Antibody Fv variants against a toxin

Target, the toxin: MAGYRLTEAAERDIVAIYLEGAGMFGLEQAETYHARLTHAFETLAAYPDMARLRYEIVPPVRIHPCGAHIVIYVVDERGVLIVRVRHRREDWVDDVD

Starting Fv, with heavy chain (HC) and light chain (LC) each numbered sequentially: VH: QVQLQESGPGLVKPSETLSLTCTVSGFSVGSYSLHWVRQAPGKGLEWLGVIDHDGNTSYNTPFTSRLTISVDTSKNQFSLKLSSVTAADTAVYYCARSYLYYLDHWGQGTLVTVSS VL: EIVLTQSPDFQSVTPKEKVTITCRASQSVGLALHWYQQKPDQSPKLLIKHAILLQSGIPSRFSGSGSGTDFTLTINSLEAEDAATYYCQQKEGKIWTFGQGTKLEIK

All structures and binding outcomes here are in silico predictions, not measurements.

The first variant, HC Y32I/D54H, may well bind less tightly than the starting design. HC Asp54 in CDR-H2 forms a salt bridge with target Arg78, which histidine only grazes, and HC Ile32 loses the tyrosine's faint contact with target Tyr4. The lost charge pair is the likelier cause, though the substitutions are not separated.

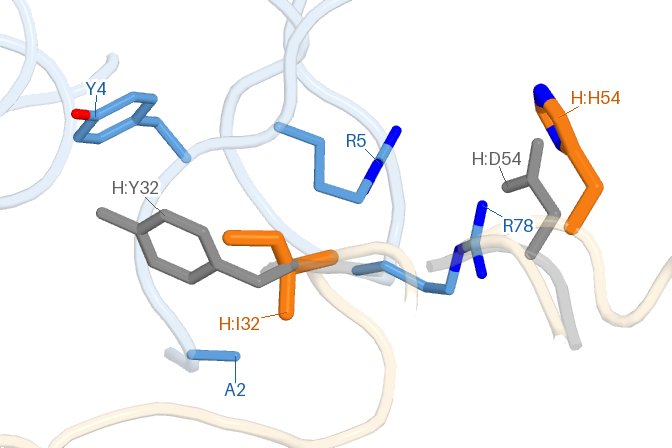
HC Y32I/D54H, with old side chains in gray, new ones in orange, and target Ala2, Tyr4, Arg5 and Arg78 in blue. Each close-up shows one of several predicted models, with close polar atoms joined by dashes; the text follows the consensus of the predictions, so the two can differ.

With HC S28G/Y99L, the binder likely ranks below the start. HC Tyr99 in CDR-H3 lies against target His34 and hydrogen-bonds to it. Leucine has no hydroxyl to offer and only brushes target Glu8, in a different pose. HC Gly28 also gives up marginal contacts with target Met1 and Ala2.

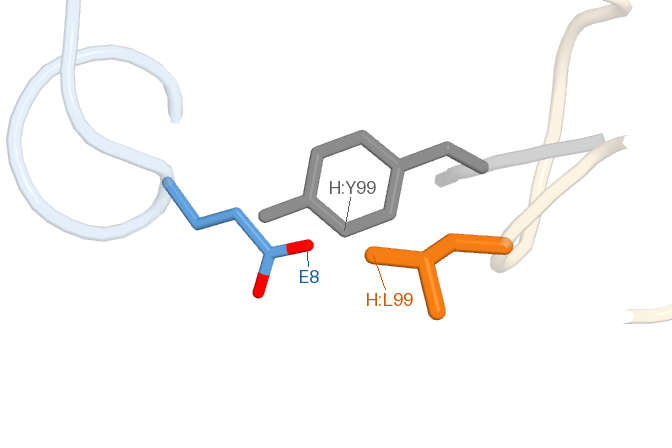
HC Y99L near target Glu8, with the old binder overlaid on the new pose.

The HC S31K variant's predicted affinity probably sinks below that of the start. In CDR-H1, serine hydrogen-bonds to the backbone of target Ala2 and Tyr4, whereas lysine rests against Tyr4. A flexible, positively charged side chain may be a poor match so near target Arg5.

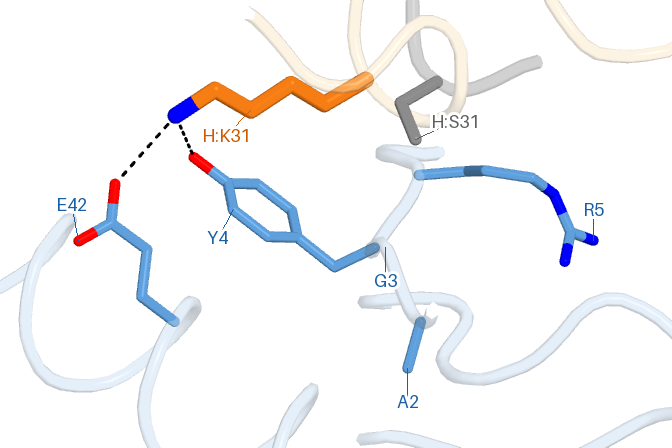
HC S31K with target Ala2, Gly3, Tyr4, Arg5 and Glu42.

HC L100H with LC I52A is predicted to bind far less tightly than the start. HC Leu100 sits against target Glu11, Ile14 and Val15, and LC Ile52 in CDR-L2 meets target Leu19. The variant has no reliable pose, so poorer nonpolar packing along this helix is only an inference.

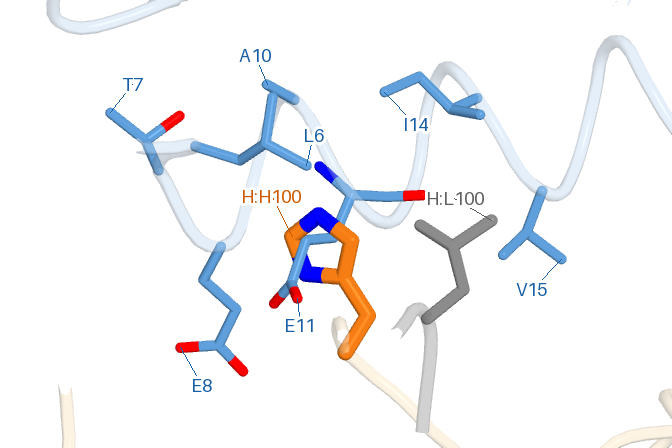
HC L100H overlaid on the earlier pose, near target Glu11, Ile14 and Val15.

With HC H53D/Y99Q, the binder likely falls below the start. HC His53 packs against target Arg5 and hydrogen-bonds to the backbone of target Leu6, while its own backbone bonds to target Arg78. The pose changes: aspartate holds no lasting contact, and HC Gln99 leaves target His34 to graze Glu8. Either loss could be responsible.

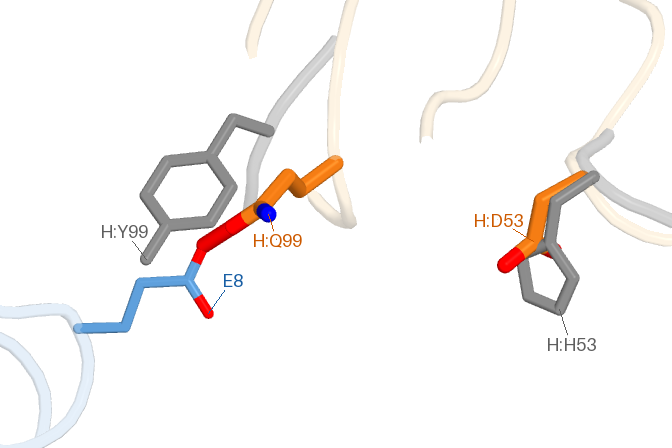
HC H53D/Y99Q with target Glu8, the old binder overlaid on the new pose.

The HC S31F variant's predicted affinity probably rises above that of the start. Serine's hydrogen bonds give way to a ring lying along target Gly3, Tyr4 and Arg5. Broad packing on this loop appears to be worth more than those bonds. This becomes the best design so far.

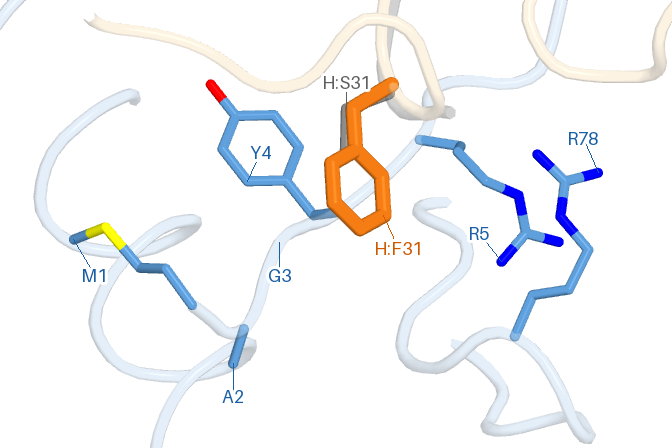
HC S31F with target Met1 through Arg5 and Arg78.

HC D54Q with LC I52L is expected to bind far less tightly than the best design so far. Glutamine removes the charge that pairs with target Arg78, and leucine reshapes the side chain beside target Leu19. No dependable pose emerges, but the salt bridge is again a plausible cause.

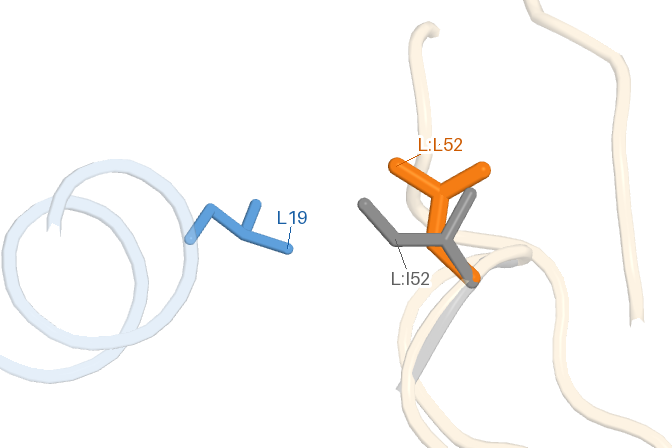
LC I52L overlaid on the earlier pose, beside target Leu19.

With HC Y99L and LC I52V, the binder likely ranks far below the best design so far. The substitutions remove the tyrosine that engages target His34 and shorten the side chain at target Leu19. The variant cannot be placed with confidence, so contacts cannot apportion the loss.

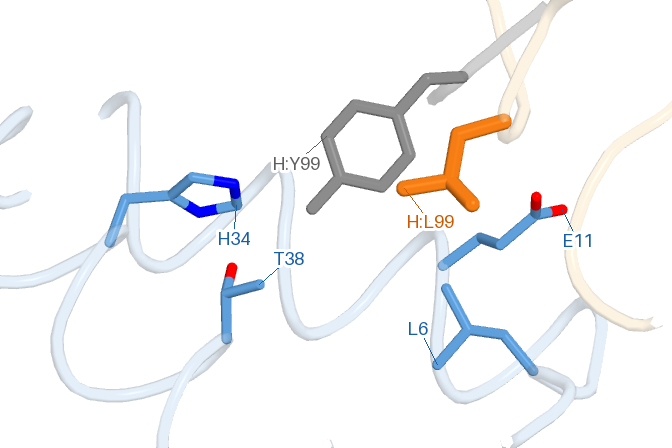
HC Y99L overlaid on the earlier pose, with target Leu6, Glu11, His34 and Thr38.

The LC L31Q/A32L variant's modelled affinity probably exceeds that of the best design so far. In CDR-L1, Gln31 keeps the contact with target Leu19, and Leu32 just reaches target Val15, which alanine does not. LC Lys49 stops packing against target Tyr18. These small changes do not clearly explain the gain. Both substitutions are carried forward.

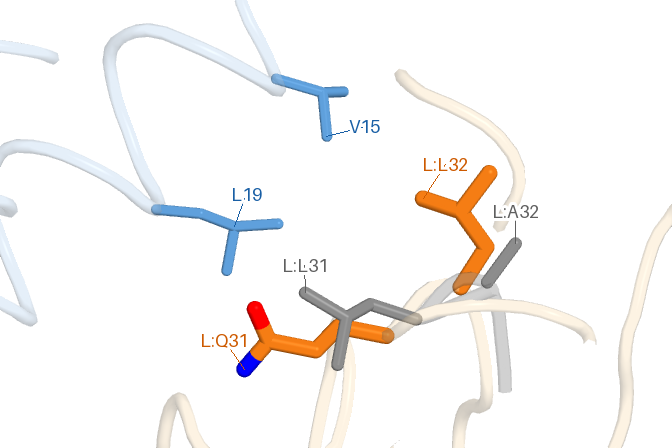
LC L31Q/A32L with target Val15 and Leu19.

Taken alone, HC Y99N is predicted to bind far less tightly than the best design so far. No trustworthy pose remains. Asparagine can hydrogen-bond, but it probably lacks the reach and ring surface that tyrosine presents to target His34.

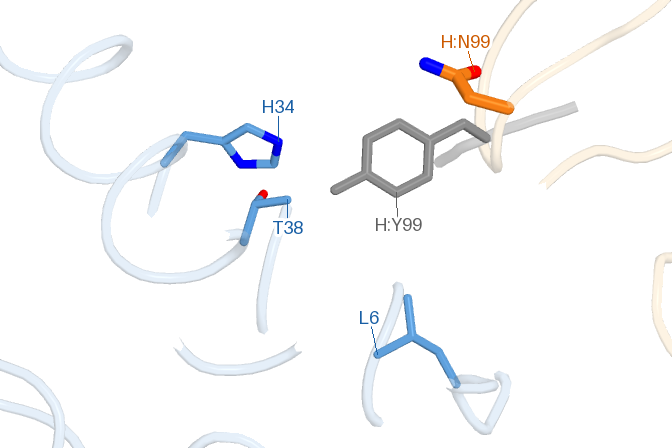
HC Y99N with target Leu6, His34 and Thr38.

With HC F31K, the binder likely drops far below the best design so far. Lysine trades packing along target Ala2 through Arg5 for a salt bridge with target Glu42, and the pose shifts. HC His53 loses its hydrogen bonds to target Leu6 and Arg78, and HC Leu100 leaves target Glu11. New packing elsewhere, on target Tyr4, Tyr18 and His34, apparently does not compensate.

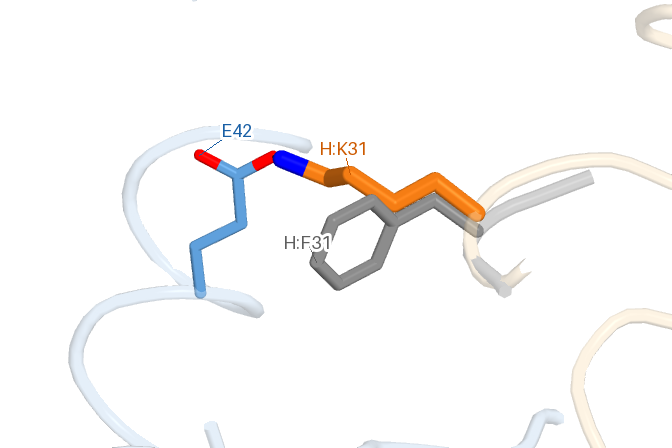
HC F31K with target Glu42, the old binder overlaid on the new pose.

The HC Y99R/Y101N variant's computed affinity probably sinks far below that of the best design so far. HC Arg99 engages target Tyr4 and Leu6 instead of His34. HC Tyr101 covers target Glu11 and Val15, whereas asparagine only skims Val15, and HC Leu100 loses that residue too. CDR-H3 seems to need its rings to hold these helices.

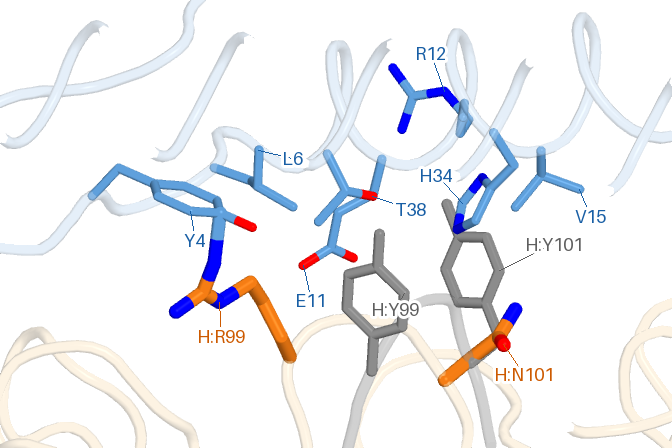
HC Y99R/Y101N with target Tyr4, Leu6, Glu11, Val15 and His34.

HC H53E with LC I52V may well bind less tightly than the best design so far, as modelled. Glutamate keeps the contacts with target Arg5 and Arg78 but loses the bond to the Leu6 backbone, perhaps because a carboxylate cannot donate a hydrogen. LC Ile52, now against target Leu27, becomes a valine that hardly reaches Leu19, while LC Lys49 regains its packing on target Tyr18.

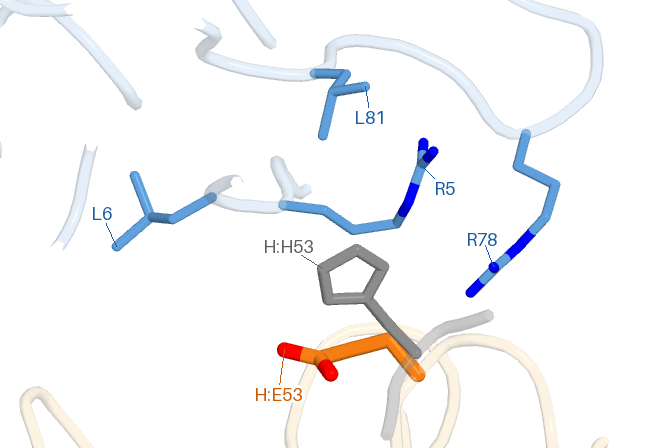
HC H53E with target Arg5, Leu6, Arg78 and Leu81.

With LC I52T, the binder likely ranks alongside the best design so far, and isoleucine is kept. Threonine makes no persistent contact, but LC Leu53 takes over target Leu27 and LC Lys49 settles against target Tyr18. This tolerance suggests that the earlier pairs involving LC position 52 suffer mainly from their HC substitutions.

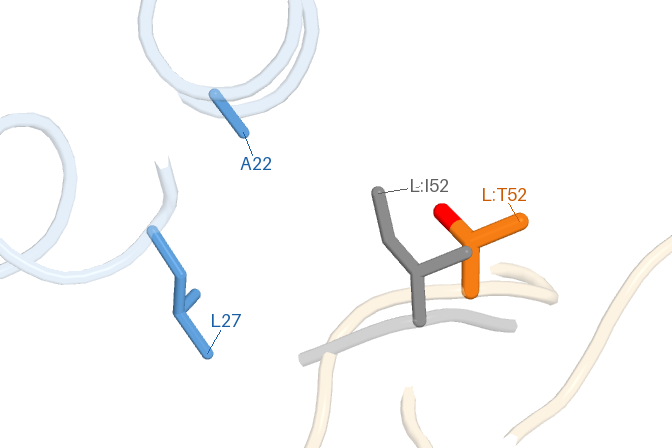
LC I52T with target Ala22 and Leu27.

For HC L100N with LC K49L, predicted affinity probably falls far below that of the best design so far. Asparagine puts a polar group where leucine meets target Ile14 and Val15. Replacing the framework residue LC Lys49 removes a hydrogen bond to target Tyr18 and a salt bridge with target Glu31. Both could matter, but there is no reliable pose to inspect.

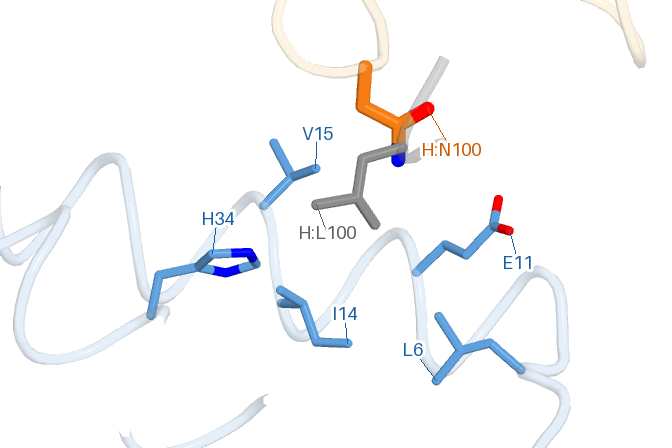
HC L100N with target Leu6, Glu11, Ile14, Val15 and His34.

On its own, LC H50T is expected to bind less tightly than the best design so far. Histidine in CDR-L2 spans target Val15 and Leu19, one helical turn apart. Threonine reaches only Leu19 and is probably too small to bridge them.

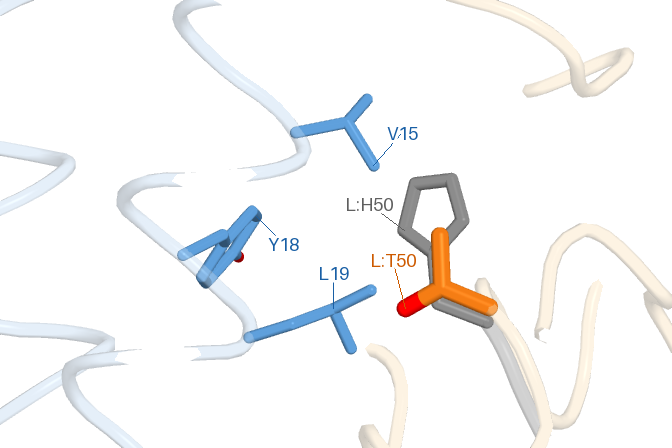
LC H50T with target Val15, Tyr18 and Leu19.

With HC Y101F and LC H50F, the binder likely ranks above the best design so far. HC Phe101 adds target Glu8 and Arg12 to its contacts with Glu11 and Val15, and LC Phe50 adds target Tyr18 to Val15 and Leu19. Nearby, the HC Leu100 backbone gains a hydrogen bond to target Glu11, and LC Lys49 and Leu53 gain packing on target Tyr18 and Ala22, respectively. The less polar rings may seat the helix more closely, though neither is tested alone. Both are kept.

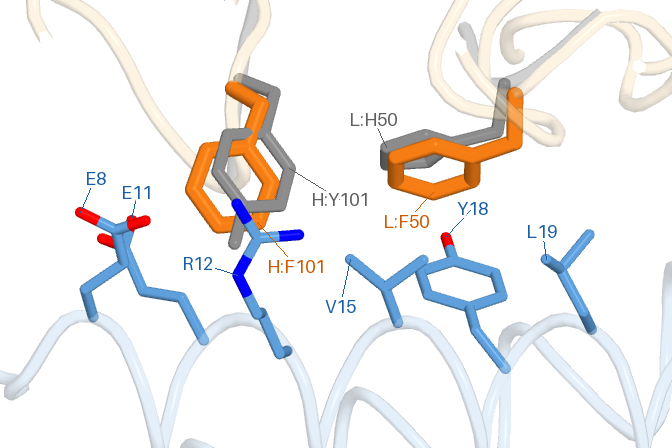
HC Y101F and LC H50F with target Glu8, Glu11, Arg12, Val15, Tyr18 and Leu19.

The best design overall carries HC S31F/Y101F and LC L31Q/A32L/H50F, and is predicted to bind far better than the start: VH: QVQLQESGPGLVKPSETLSLTCTVSGFSVGFYSLHWVRQAPGKGLEWLGVIDHDGNTSYNTPFTSRLTISVDTSKNQFSLKLSSVTAADTAVYYCARSYLFYLDHWGQGTLVTVSS VL: EIVLTQSPDFQSVTPKEKVTITCRASQSVGQLLHWYQQKPDQSPKLLIKFAILLQSGIPSRFSGSGSGTDFTLTINSLEAEDAATYYCQQKEGKIWTFGQGTKLEIK

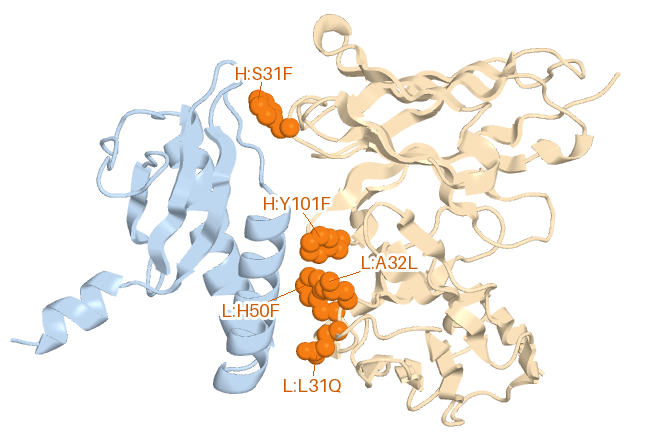
The final complex, with the target in pale blue, the binder in pale orange and side chains that differ from the start as orange spheres.

The predictions favor a binder that covers the target helix from Glu8 to Ala22 with aromatic and aliphatic side chains: HC Leu100 and Phe101, and LC Phe50 and Leu53. LC Gln31 and Leu32 are favored as a pair beside the same helix. The target's N-terminal loop prefers phenylalanine at HC 31 to serine or lysine, and target His34 is best served by the ring and hydroxyl of HC Tyr99.

Polar contacts surround this packing in the favored design. HC His53 bonds to the target Leu6 backbone, HC Asp54 pairs with target Arg78, LC Lys49 with target Glu31, and the unvaried LC Lys91 with target Glu8. The predictions disfavor lysine at HC 31, every replacement tried for HC Tyr99, and a small side chain such as threonine at LC 50. Paired substitutions also argue against polar residues at HC 100, acids at HC 53, and losing the charge at HC 54 or LC 49. LC 52, which tolerates threonine, appears less demanding.